Client: The target is the major curlin subunit CsgA domain protein from Enterobacterales.

Target sequence: MNKWKIIAASSFVFAMSNAMALTNPAYVFQFTPQTGALGGEVQVYQQGSNNYSNVNQDSAILSKTSVSQSGGFLGGSNNSATVNQNGNISLVDINQSGNGHSATSSQNGDWSVTEISQSGLVGNSATTSQNGDFSKTAVSQSGLGLNNAVTTQNGDAAVIVVRQNGASNYANSSQNANFSYSNVNQIGLGNVSFVSQN

Starting binder: DDDDDDDDEERIARLLRLRDEHFPLFDEFFDRNPGEENRELMDIHGKFKRVRRDDGDDVAAIAAILEQAIEVLRRLLRQ

Consultant: All structures and binding outcomes here are computed predictions, not laboratory measurements.

Client: The first round swaps in I12L and R19E. Binder I12 has no steady contact, while R19 forms a salt bridge with target E41 and rests against L62. What does the pair do to affinity?

Consultant: It lowers predicted affinity, so the starting design stays. L12 has no steady contact either. E19 still meets target L62, but puts a negative charge beside E41. Turning attraction into repulsion is the likely cost, though the swaps are not separated.

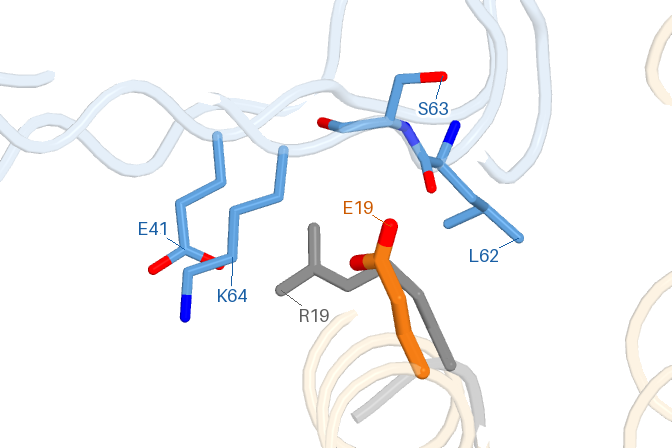
R19E near target E41 and L62, with the old side chain gray, the new one orange and target residues blue. Each close-up shows one of several predicted models, with close polar atoms joined by dashes; the text goes by what most predictions agree on, which may be fewer bonds.

Client: Binder F30, in helix 1, lies against target F134, S135, K136 and V159. Is F30M a favourable change for binding?

Consultant: Yes, it is predicted to be favourable, and becomes the running best. M30 keeps those contacts except F134. A flexible chain may fit this stretch of strands more easily than a rigid ring.

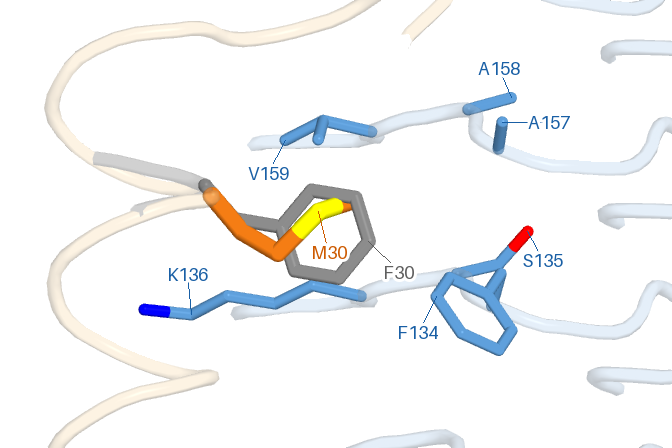
F30M beside target F134, S135, K136 and V159.

Client: One helical turn away, binder F26 touches target W111, V113 and F134. Does F26M leave binding better or worse than the running best?

Consultant: Neither; modelled binding looks about equal, and F26 stays. M26 reaches only target F134, and binder M30 loses V159. The contacts don't explain why these losses cost so little.

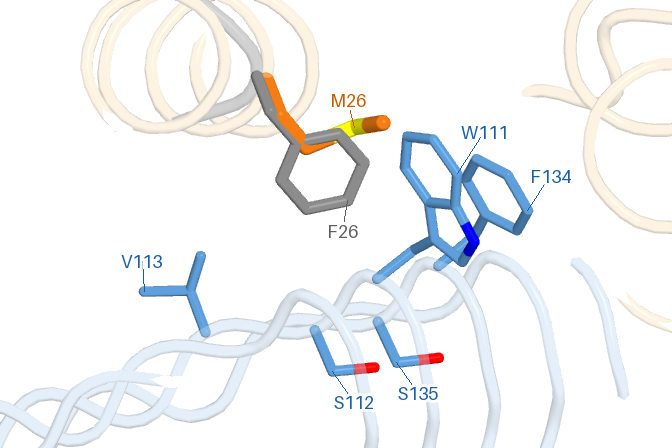
F26M near target W111, V113 and F134.

Client: Binder L16 grazes target I7 and L62, while D27 pairs with target K136 but sits near the like-charged E115. Should a variant with L16I and D27S bind worse than the running best?

Consultant: No, it is expected to bind better, and both swaps carry forward. S27 hydrogen bonds to target E115 and K136, while I16 only brushes E41. Serine plausibly removes repulsion while keeping a polar link, although neither swap can take sole credit.

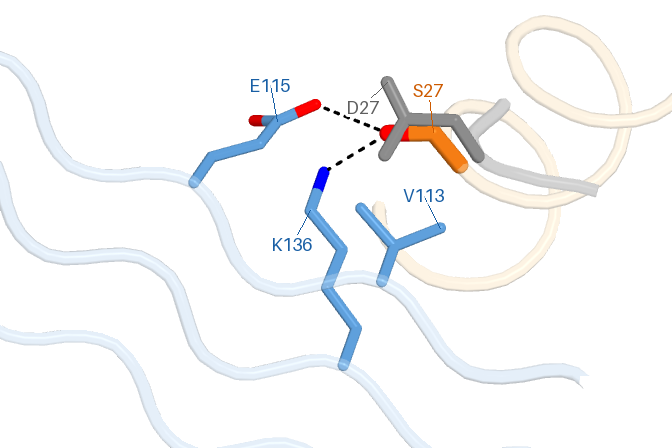
D27S with target V113, E115 and K136.

Client: Binder L15 contacts target L38 and L62. H45, in helix 2, hydrogen bonds to target D133 and touches F134. Were the binder to carry L15A and H45I, how would it fare?

Consultant: Likely on par with the running best, by prediction, so the pair is not kept. A15 retains only target L62, and I45 gives up the hydrogen bond to lie against W111 and F134. Gains and losses in packing may cancel.

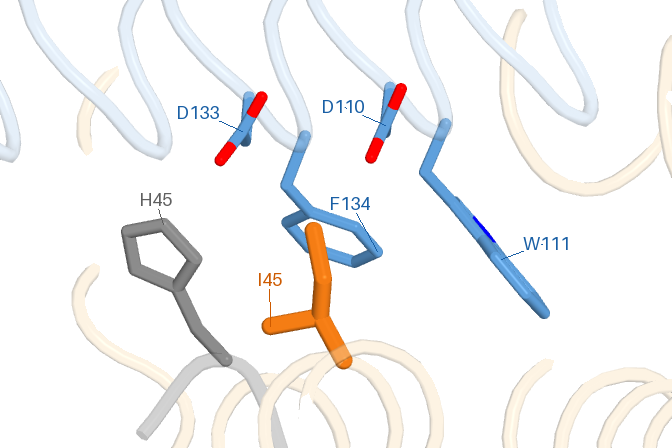
H45I near target W111, D133 and F134.

Client: Binder F23 covers target I89, S90 and L91, and P34, in a loop, meets target V159 and Y181. Tell me what F23L with P34E does to affinity.

Consultant: It lowers computed affinity, and both are dropped. L23 loses target I89, and E34 loses V159. Thinner hydrophobic packing at either site could be responsible, as could losing proline's stiffness.

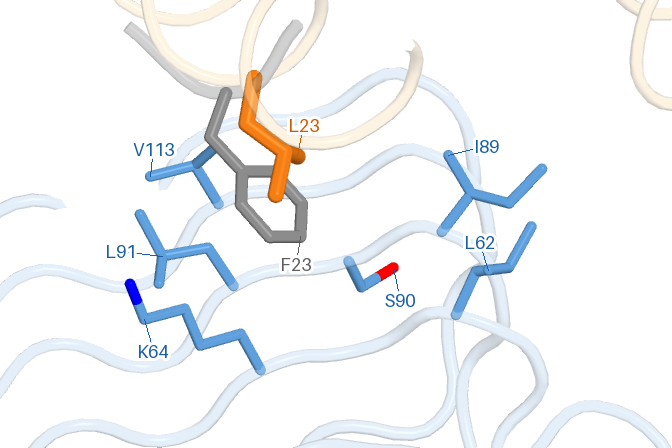
F23L beside target I89, S90 and L91.

Client: Binder D20 sits near the like charge of target E41, and loop residue D57 skims target L38 and I61. Is D20Q with D57V favourable?

Consultant: No, the prediction is unfavourable, and the running best stands. Q20 hardly reaches target E41 and K64, while V57 meets G36. Binder P34 also comes away from target V159 and Y181, which may outweigh any relief of repulsion.

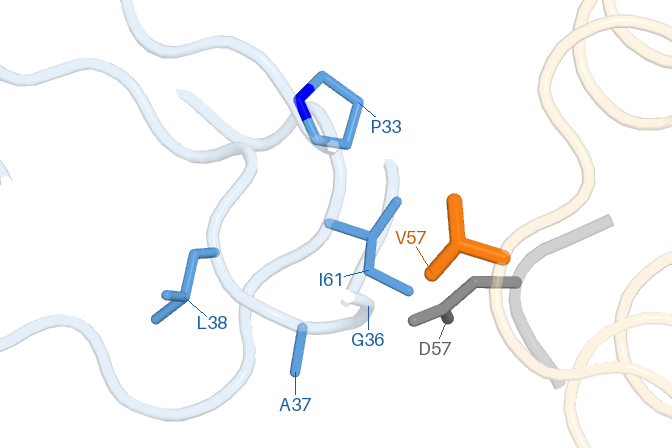
D57V near target G36, L38 and I61.

Client: Binder loop residue E37 leans on target F179. Tell me whether E37I leaves the binder holding the target better or worse than the running best.

Consultant: Worse in the prediction, so E37 stays. I37 touches the same F179, so the contacts offer no explanation. An aromatic neighbour does not guarantee that a greasier side chain helps.

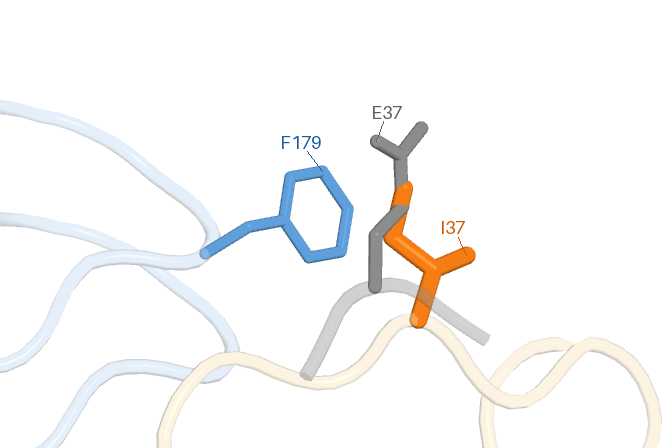
E37I beside target F179.

Client: This round combines H22L, F23I and H45I. Binder H22 touches target W111, F23 covers I89, S90 and L91, and H45 engages D133 and F134. Should this variant bind worse than the running best?

Consultant: No, it is predicted to bind better, and becomes the running best. L22 and I45 both contact target W111, I45 keeps F134, and I23 retains the old ring's partners. Binder F26 gains target I89, W111 and S112. A more hydrophobic surround for that tryptophan probably helps, but the credit belongs to the trio.

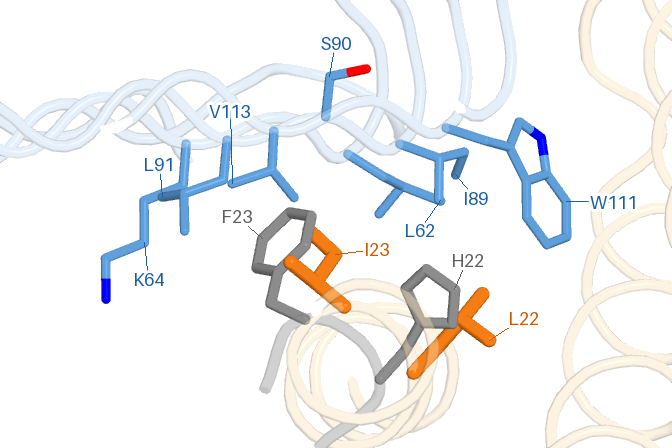
F23I and H22L near target I89, S90, L91 and W111.

Client: Binder P34 rests on target V159 and Y181, E37 meets F179, and I62, in helix 3, grazes target I61 and L62. How would the binder fare with P34Y, E37V and I62F?

Consultant: Far worse than the running best, as modelled, so none is kept. Y34 retains only target Y181, V37 stays on F179, and F62 meets L38 and I61. Binder I23 and F26 both lose target I89, suggesting that the added bulk disturbs the central packing.

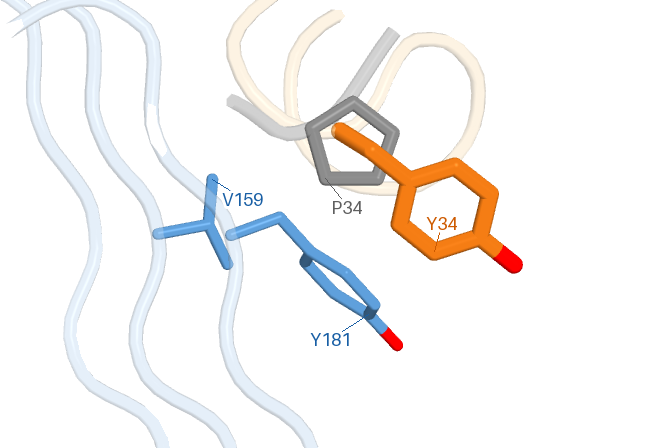
P34Y with target V159 and Y181.

Client: Binder D8, early in helix 1, has no steady target contact. What does D8R do to affinity?

Consultant: It leaves predicted affinity about unchanged, and D8 stays. R8 finds no steady partner either, though binder L15 picks up target L38. Charge probably matters little at this peripheral position.

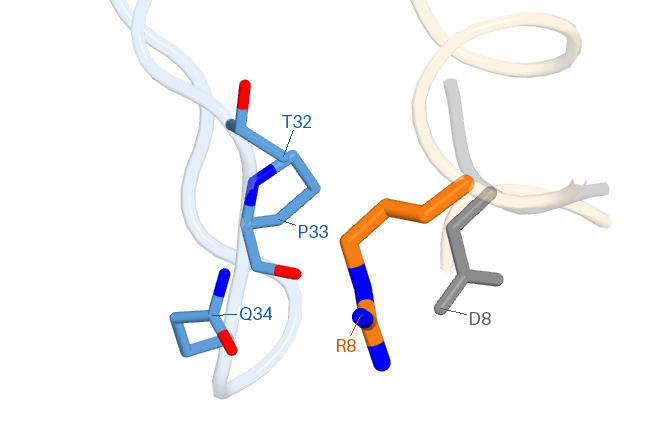
D8R near target T32, P33 and Q34, with the old binder laid onto the new pose.

Client: Binder L22 sits against target W111, and loop residue E36 brushes target A157 and F179. Is L22F with E36K a favourable change?

Consultant: No, it is computed to be unfavourable, and both are dropped. F22 touches target I89 as well as W111, while K36 only skims F179. Binder I23 loses target I89 and S90, and F26 loses I89, so the larger ring may be crowding out its neighbours.

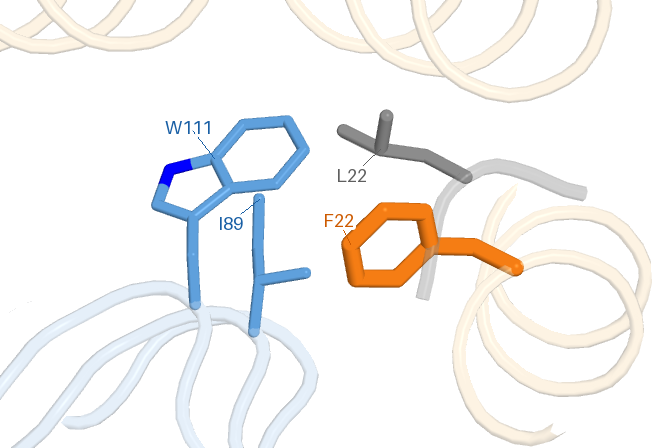
L22F beside target I89 and W111.

Client: Take binder E36 alone, with its faint touch on target A157 and F179. Does E36A leave binding better or worse?

Consultant: Neither; predicted binding is about equal, so E36 stays. A36 brushes the same residues, suggesting that the glutamate adds little at the interface.

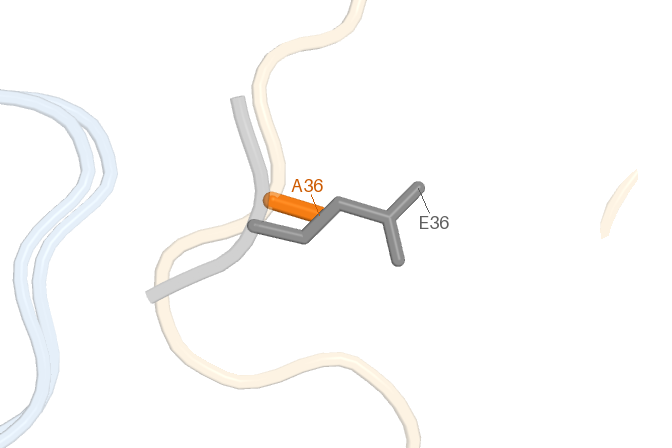
E36A, with no target residue close enough to be drawn.

Client: Binder I12 grazes target A37, I23 covers I89, S90 and L91, and P34 meets V159 and Y181. Should a variant with I12E, I23W and P34M bind worse than the running best?

Consultant: Yes, it is expected to bind far worse, and is set aside. E12 rests on target A37. W23 adds target S63, K64 and a hydrogen bond to the I89 backbone, but M34 has no steady contact, and binder F26 loses I89. The lost loop contacts or tryptophan's bulk may outweigh the additions.

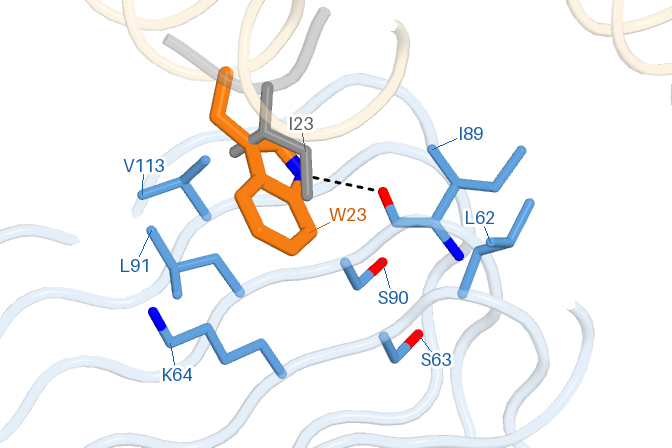
I23W near target S63, K64, I89, S90 and L91.

Client: Binder S27 hydrogen bonds to target K136. Were the binder to carry S27Y, how would it fare?

Consultant: Far worse, by prediction, so S27 stays. Y27 lies against target L91, V113 and E115, and hydrogen bonds to E115 instead of K136. Meanwhile, binder I23 loses target I89, S90 and L91. The ring probably wedges that part of the helix away from the strands.

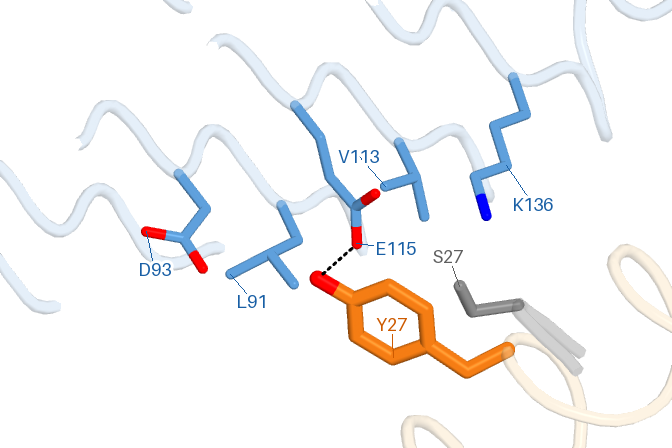
S27Y among target L91, V113, E115 and K136.

Client: Which design is best overall?

Consultant: The one carrying L16I, H22L, F23I, D27S, F30M and H45I. It is predicted to bind far better than the start, with a confidently modelled interface.

Final binder: DDDDDDDDEERIARLIRLRDELIPLFSEFMDRNPGEENRELMDIIGKFKRVRRDDGDDVAAIAAILEQAIEVLRRLLRQ

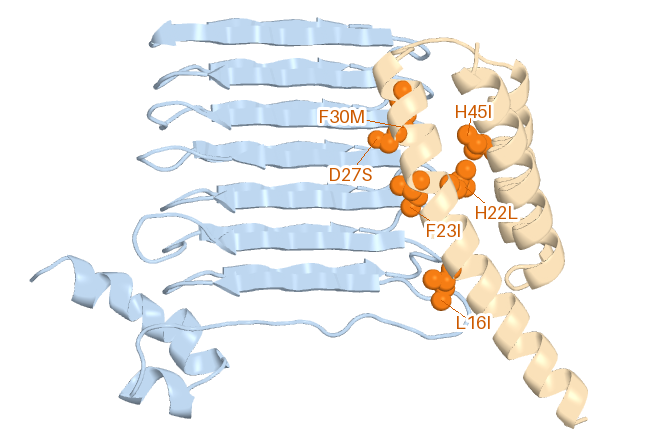
The whole final complex, with the target pale blue, the binder pale orange and side chains that differ from the start as orange spheres.

Client: What does this target want from a binder?

Consultant: The predictions favour hydrophobic cover for two target aromatics. Binder L22, F26, I45, F48, I65, L66 and A69 surround W111, while binder F26, F29, M30, L41 and I45 meet F134. Binder I23 covers target I89 to L91, and at binder position 30 flexible methionine does better than phenylalanine.

Around that core, they favour matched polar partners: binder R19 with target E41, a small S27 and an acidic D31 with target K136, and K49 with target D110 and D133. In the binder's loop, they favour keeping E37 against target F179 and probably P34 against V159 and Y181, although that proline only ever changes alongside other swaps.

They argue against tyrosine at binder position 27 and isoleucine at 37 and, less directly, against an acid at 19 or large rings at 22 and 23. A bigger side chain can gain contacts of its own while costing its neighbours theirs, so judge each swap across the whole predicted interface.